Researcher: I start from a phenylalanine flanked by two glutamates, the landmark of this site on our target, a bacterial CBS domain-containing protein. The binder is a nanobody, and residues are numbered sequentially along each chain.

Target sequence: MAWNIASKIVHRVVTIDENHSVLDAATLMAEEFVGSALITSSSKITGVFTERDLMMRVVGRKRDPEKVKIKDVMTKNMVTVNPKDTAHYCLNLMKEHRCRHLLVFDNEEFIGIVSLRDMVALLMEEKEALIAYLHQYISS

Starting nanobody: DVQLQESGGGLVQAGGSLRLSCAASGSIFRFVIMGWWRQAPGKEREFVARIDSSGNTDLADSVKGRFTISIDSAENTLALQMNRLKPEDTAVYYCFALSLRDYWGQGTQVTVSS

Folding the sequences together gives this model.
């Protein structure tokens, strides 16, 4: 019996417009203690900007964060899942789409975001619980 | 379907204040952002203010320091407090909400007289 992802959804998501600078995004993420921000343009969701995007596409490329726009370096291939989906399903989607974050929606209702780290943690917790259950069964 | 309904518009003297409200069907926390846009006669609709589910806000430069956006979770409403109103703030104000798609209210007229 596979657990769903509901317990690992981050419900409070910071947003920023895609035309802001990378410096603006990094500052907001630091102030809010988050590893990613949801990126928007006018009236739609356009991407996710992550600490990894900052490292790999800005700082590691010796680009000036104040002069680089978020839309030029953000992750655009956003994938959605349902809160009833499993960690295993979400990990397969992340592998298939080469992404580390998924948006969680239920019938167009925004629920939050999940990360690769959280999905791995959930899967490990599930396996640990199974081992503990089996141990109690064979020890009784 | 999502329904957004604005209220609180009207006529006010320059320097005065108004508070707009937007009621949403269902929980307002189901949106990535909520906000306000406005359209003056003969002009394109322009951004005024937005707030995300973390409470982070962004306001247009023309209204910073005068307008405040907030969510009243108990009343399930989005609010825009407009202070020190100017004639150039005259417009139809639209409530806006974003999830997988955008949702718009019908608009409420705000008129600021000199």
């Amino acid at each position: 019996m596979a657990w769903n992802i509901a317990s690992k959804i981050v419900h409070r998501v910071v947003t920023i417009d895609e035309n802001h600078s990378v410096l603006d995004a990094a500052t907001l993420m630091a102030e809010e203690f988050v590893g990613s921000a949801l990126i928007t343009s006018s009236s739609k969701i356009t991407g996710v900007f992550t600490e990894r995007d900052l490292m790999m596409r800005v700082v590691g490329r010796k680009r000036d964060p104040e002069k680089v726009k978020i839309k030029d370096v953000m992750t655009k291939n956003m994938v959605t899942v349902n809160p009833k989906d499993t960690a295993h399903y979400c990990l397969n989607l992340m592998k298939e789409h080469r992404c580390r974050h998924l948006l969680v929606f239920d019938n167009e209702e925004f629920i939050g975001i999940v990360s690769l780290r959280d999905m791995v943690a959930l899967l490990m917790e599930e396996k640990e619980a199974l081992i503990a259950y089996l141990h109690q069964y064979i020890s009784s | 379907d999502v329904q957004l309904q604005e209220s609180g518009g009207g006529l006010v003297q320059a320097g005065g204040s108004l508070r707009l409200s937007c009621a949403a069907s269902g929980s307002i926390f189901r949106f990535v952002i909520m906000g306000w846009w406005r359209q003056a006669p003969g002009k394109e609709r322009e951004f005024v203010a937005r707030i995300d589910s973390s409470g982070n806000t962004d306001l247009a430069d023309s209204v910073k320091g005068r307008f405040t956006i907030s969510i009243d979770s108990a009343e399930n409403t989005l609010a825009l407090q407009m202070n020190r109103l100017k004639p150039e703030d005259t417009a139809v104000y639209y409530c806006f909400a974003l999830s997988l798609r955008d949702y718009w209210g019908q608009g409420t007229q705000v008129t600021v007289s000199s």

What does the starting model place around that phenylalanine?

Modeller: It is the target's F110, beside E108 and E109. The binder's R30 and V32, in CDR1, pack on E109 and F110, while S99 in CDR3 hydrogen-bonds to the backbone of E108 and F110. Y103 bonds to E108, and L98 and L100 cover S43 to I45 and F105. Across the site, I33, R50 and D52 meet the target's T15, and S54 reaches the backbone of V13. Structures and outcomes here are all computed; no experiment supports them.

Researcher: The first round combines R50→F and D58→H in CDR2 with S99→Y in CDR3. How does it fare?

Modeller: It is predicted to weaken binding by a large margin, so the baseline stays. R50 hydrogen-bonds to the target's T15 and T40 and packs on I16; D58 only grazes H20. The variant has no reliable pose, so its new contacts can't be read. One likely factor is that phenylalanine cannot replace arginine's hydrogen bonds.

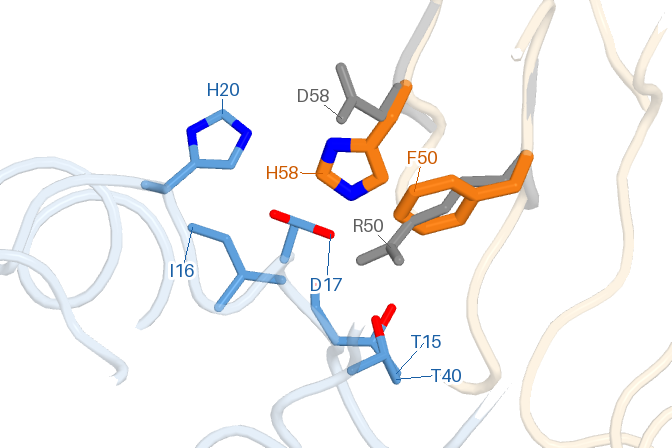
R50→F and D58→H, laid onto the earlier design's pose, with the old side chains gray, the new ones orange and target residues including T15, T40 and H20 blue. The close-ups each come from a single predicted structure, whose polar contacts are dashed; a bond that most other predictions lack is treated as absent in the text.

Researcher: Next, I33→N in CDR1 and S99→L in CDR3, on the same baseline.

Modeller: This pair is expected to hurt badly, and the baseline is unchanged. I33 packs on the target's T15, and S99 holds the backbone of E108 and F110. Again the model finds no trustworthy placement. Leucine is bulkier than serine, which may be too much for that spot, but the two replacements can't be separated.

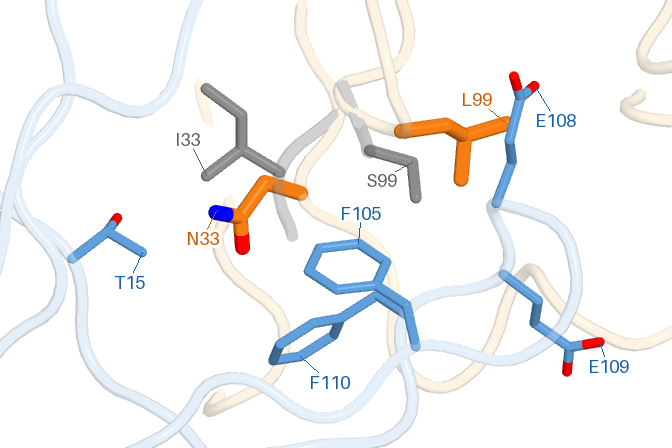
I33→N and S99→L, laid onto the earlier design's pose, near the target's T15, E108 and F110.

Researcher: What about F31→P and I33→L in CDR1, with L100→Y in CDR3?

Modeller: Another large predicted loss; nothing is carried forward. Before the change, F31 has only slight contact with the target's F110, I33 packs on T15, and L100 packs on F105 and E108. The variant's pose is too uncertain to interpret. Proline stiffens a backbone, so it may disturb CDR1, though any of the three could be at fault.

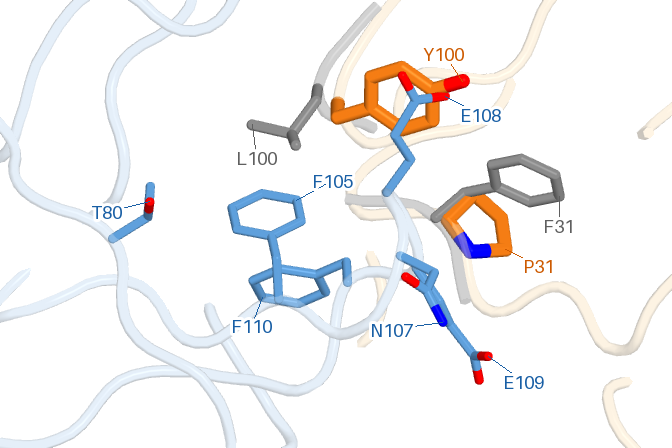
F31→P and L100→Y, laid onto the earlier design's pose, near the target's F105, E108 and F110.

Researcher: Then F29→N in CDR1 and S54→A in CDR2.

Modeller: Together they are predicted to strengthen binding, and both enter the baseline. Residue 29 stays at the edge of the target's F110 either way. S54 gives up its hydrogen bond to the backbone of V13, and A54 packs on R12 and V14 instead. Perhaps the less polar alanine suits that packing better, but no round tests it alone.

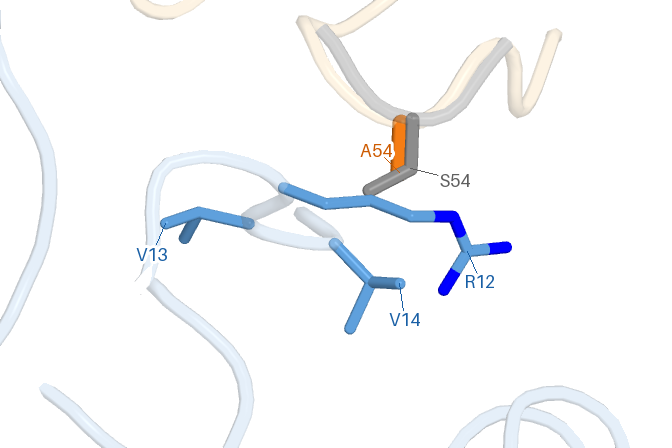
S54→A beside the target's R12, V13 and V14.

Researcher: Staying in CDR2, the next round makes D52→Y and S53→R.

Modeller: Binding is predicted to weaken greatly, so the baseline holds. There, D52 packs on the target's V14 and T15 and hydrogen-bonds to T15, while S53 bonds to the backbone of V13. No dependable pose emerges for the variant. Both newcomers are much larger than what they replace, and crowding is a reasonable guess.

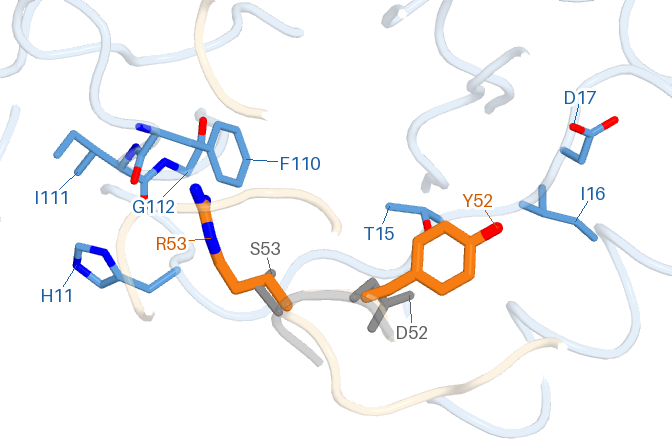
D52→Y and S53→R, laid onto the earlier design's pose, near the target's H11, T15 and F110.

Researcher: Now N29→S in CDR1 and Y103→I in CDR3.

Modeller: The pair is expected to hurt, and it is dropped. S29 loses the marginal contact with the target's F110, and I103 loses the hydrogen bond that Y103 makes to E108. Isoleucine has neither the ring nor the hydroxyl of tyrosine, which probably matters more than the change at the edge.

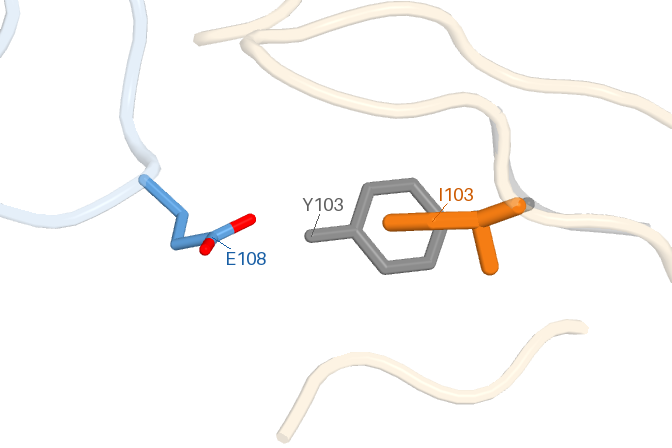
Y103→I beside the target's E108.

Researcher: I33→E in CDR1 comes next, with S53→N in CDR2.

Modeller: Weaker binding is predicted, and the baseline remains. E33 trades packing on the target's T15 for a hydrogen bond to it. N53 keeps the bond to the backbone of V13 and adds packing there. Nearby, R50 loses its packing on I16 and its bond to T40. A charged group may simply fit poorly where isoleucine packs.

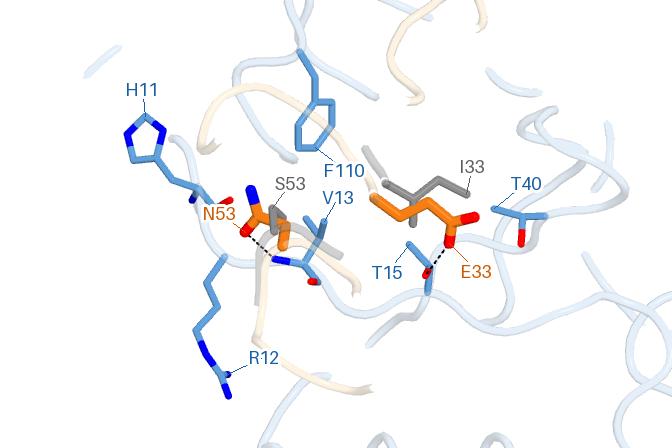
I33→E and S53→N near the target's V13, T15 and T40.

Researcher: Keep S53→N, but pair it with L100→R in CDR3.

Modeller: Essentially no change is predicted, so neither is adopted. N53 bonds to the backbone of the target's H11 as well as V13. R100 still packs on F105, and adds packing on E108 and a hydrogen bond to the backbone of N107. A positive charge beside E108 looks favorable, yet the contacts don't explain why the ranking fails to move.

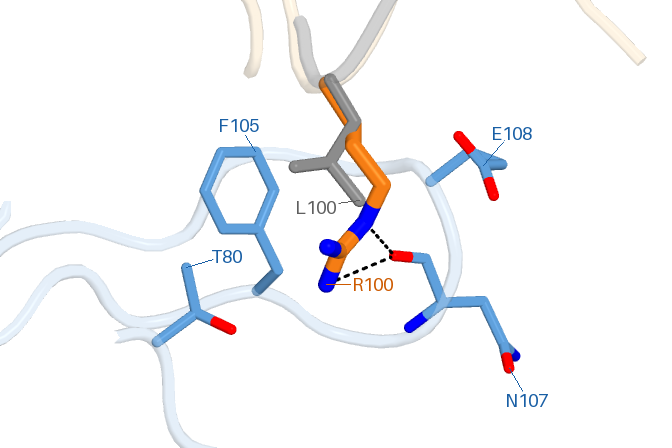
L100→R near the target's T80, F105, N107 and E108.

Researcher: The following round has D52→G in CDR2 and R101→N in CDR3.

Modeller: This one is expected to help, and both replacements join the baseline. G52 gives up D52's packing and hydrogen bonds, leaving slight contact with the target's T15. N101 hydrogen-bonds to E108, where R101 only packs, and L98 gains packing on T40. The gains at E108 and T40 may outweigh the loss at T15, but that is a guess about a combined result.

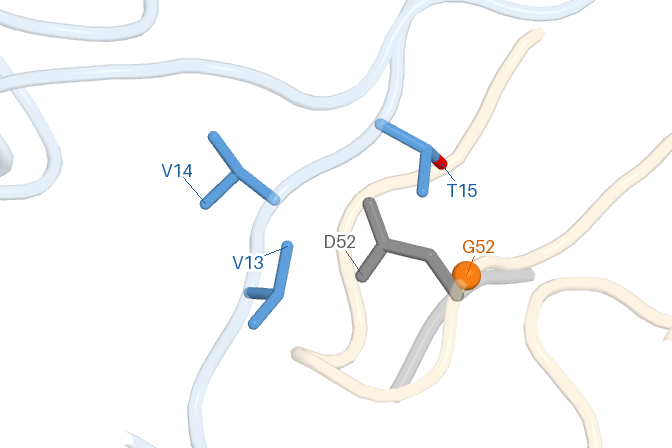
D52→G beside the target's V13, V14 and T15.

Researcher: On that baseline, S53→N and L100→R return, now with D102→S in CDR3.

Modeller: The trio is predicted to strengthen binding, and all three are carried forward. N53 keeps its bond to the backbone of the target's V13 and packs on F110. R100 packs on F105 and E108 and hydrogen-bonds to T80 and the backbone of N107. S102 touches S43 more lightly than D102 does. Arginine's length and charge plausibly suit this corner, but the earlier neutral round means the benefit may depend on D102→S or the altered background.

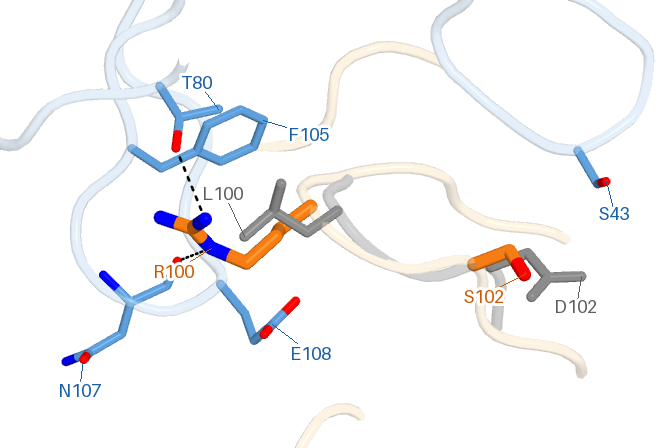
L100→R and D102→S near the target's S43, T80, F105 and E108.

Researcher: Try I33→V in CDR1, with R100→E and S102→V in CDR3.

Modeller: It is predicted to weaken binding, so the baseline stays put. V33 still packs on the target's T15, and V102 packs on S43. E100 keeps only F105, losing T80, N107 and E108, while F96 lets go of S43. R50 does gain a salt bridge with D17. Like charges at E100 and E108 probably repel.

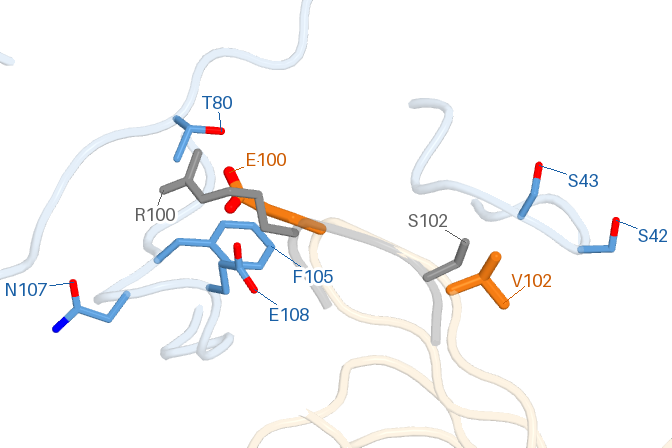
R100→E and S102→V near the target's S43, T80, F105 and E108.

Researcher: N56→Q in CDR2, then S99→H and R100→Y in CDR3?

Modeller: A large loss is predicted, and none of the three is kept. N56 hydrogen-bonds to the backbone of the target's T15; S99 and R100 hold the stretch from F105 to F110, plus T80. The variant yields no pose worth reading. Histidine, like the earlier replacements at 99, is bulkier than serine, a possible cause among three.

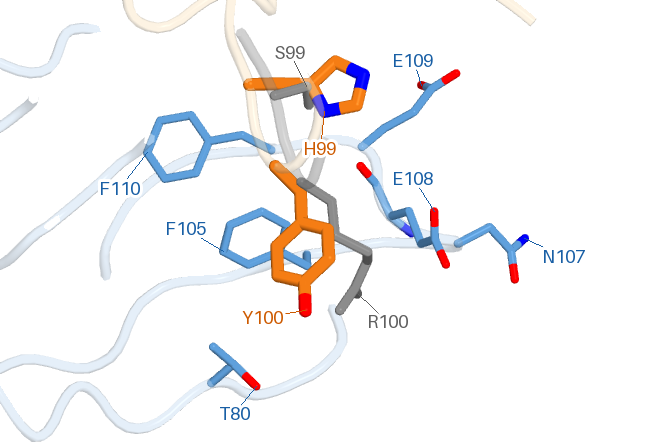
S99→H and R100→Y, laid onto the earlier design's pose, near the target's T80, F105, E108 and F110.

Researcher: How about R30→V in CDR1 with S99→N in CDR3?

Modeller: Binding is expected to suffer severely, and the baseline is untouched. V30 still packs on the target's E109 but loses R30's salt bridge to it and the backbone hydrogen bonding with F110. N99 drops S99's bonds to the backbone of E108 and F110, and Y103 loses its bond to E108. Valine's lack of charge accounts for the missing salt bridge; the share of each replacement is unknown.

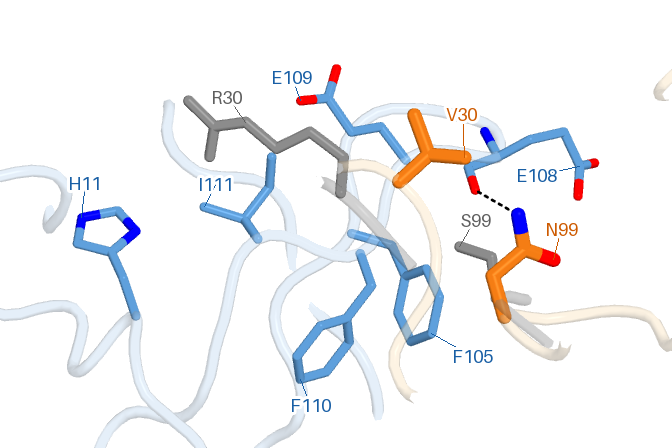
R30→V and S99→N near the target's E108, E109 and F110.

Researcher: Three in CDR3 now: R100→L, S102→Y and Y103→N.

Modeller: They are predicted to weaken binding sharply, and the baseline keeps its own residues. L100 still packs on the target's F105 and E108 but loses the bonds to T80 and N107. Y102 gains packing and a hydrogen bond at S42, while N103 touches nothing steadily. F96 and L98 also leave S43. The new contact at S42 apparently doesn't repay losing polar contacts around E108.

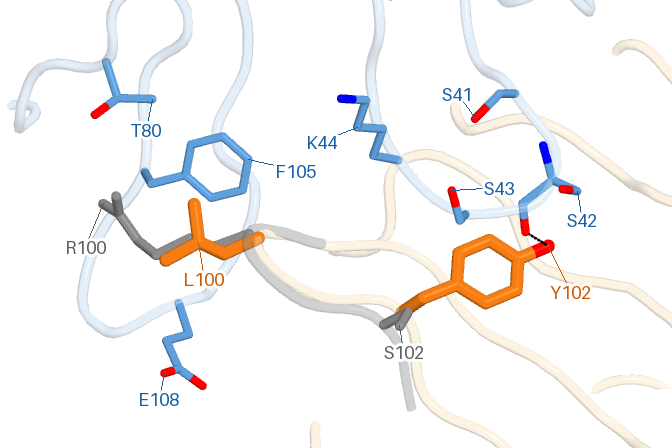
R100→L and S102→Y near the target's S42, S43, T80, F105 and E108.

Researcher: And N56→Y with D58→L, both in CDR2?

Modeller: Here too a large drop is predicted, and the baseline stands. Y56 packs on the target's L28 instead of bonding to the backbone of T15. L58 barely reaches H20, where D58 hydrogen-bonds, and R50 loses its bond to T15. Leucine cannot make aspartate's polar contact, a likely part of the cost.

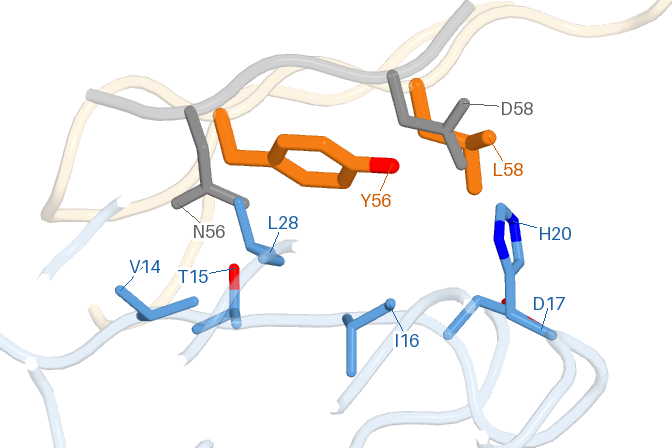
N56→Y and D58→L near the target's T15, H20 and L28.

Researcher: Which design finishes as the overall best?

Modeller: The baseline that took in S53→N, L100→R and D102→S, on top of F29→N, S54→A, D52→G and R101→N. It is predicted to bind far better than the start, with moderate confidence in its interface.

Final nanobody: DVQLQESGGGLVQAGGSLRLSCAASGSINRFVIMGWWRQAPGKEREFVARIGNAGNTDLADSVKGRFTISIDSAENTLALQMNRLKPEDTAVYYCFALSRNSYWGQGTQVTVSS

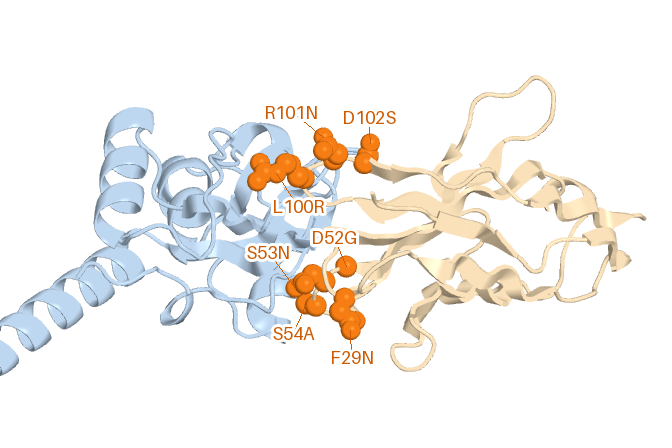
The whole final complex, with the target pale blue, the binder pale orange and the side chains that differ from the start shown as orange spheres.

Researcher: So what does this target want from a binder?

Modeller: Around the target's E108, E109 and F110, the predictions favor polar and positive partners: R30 for E109, small S99 for the backbone of E108 and F110, and Y103 and N101 for E108. Every round that replaces S99 or Y103 is predicted to lose, though always with other changes. At 100, arginine appears in the best design, while glutamate, tyrosine and leucine appear in losing combinations.

At T15, the predictions favor keeping I33, which packs there, and the hydrogen bonds of R50 and N56. D58 adds one to H20. Near V13, N53 and A54 suit the model, and G52 is accepted where the D52→Y round fails. Avoid bulk at 52 and 99, negative charge at 100, and loss of the polar groups at 50, 56 and 58. Most of these lessons come from combined replacements, so they are leads to test one at a time.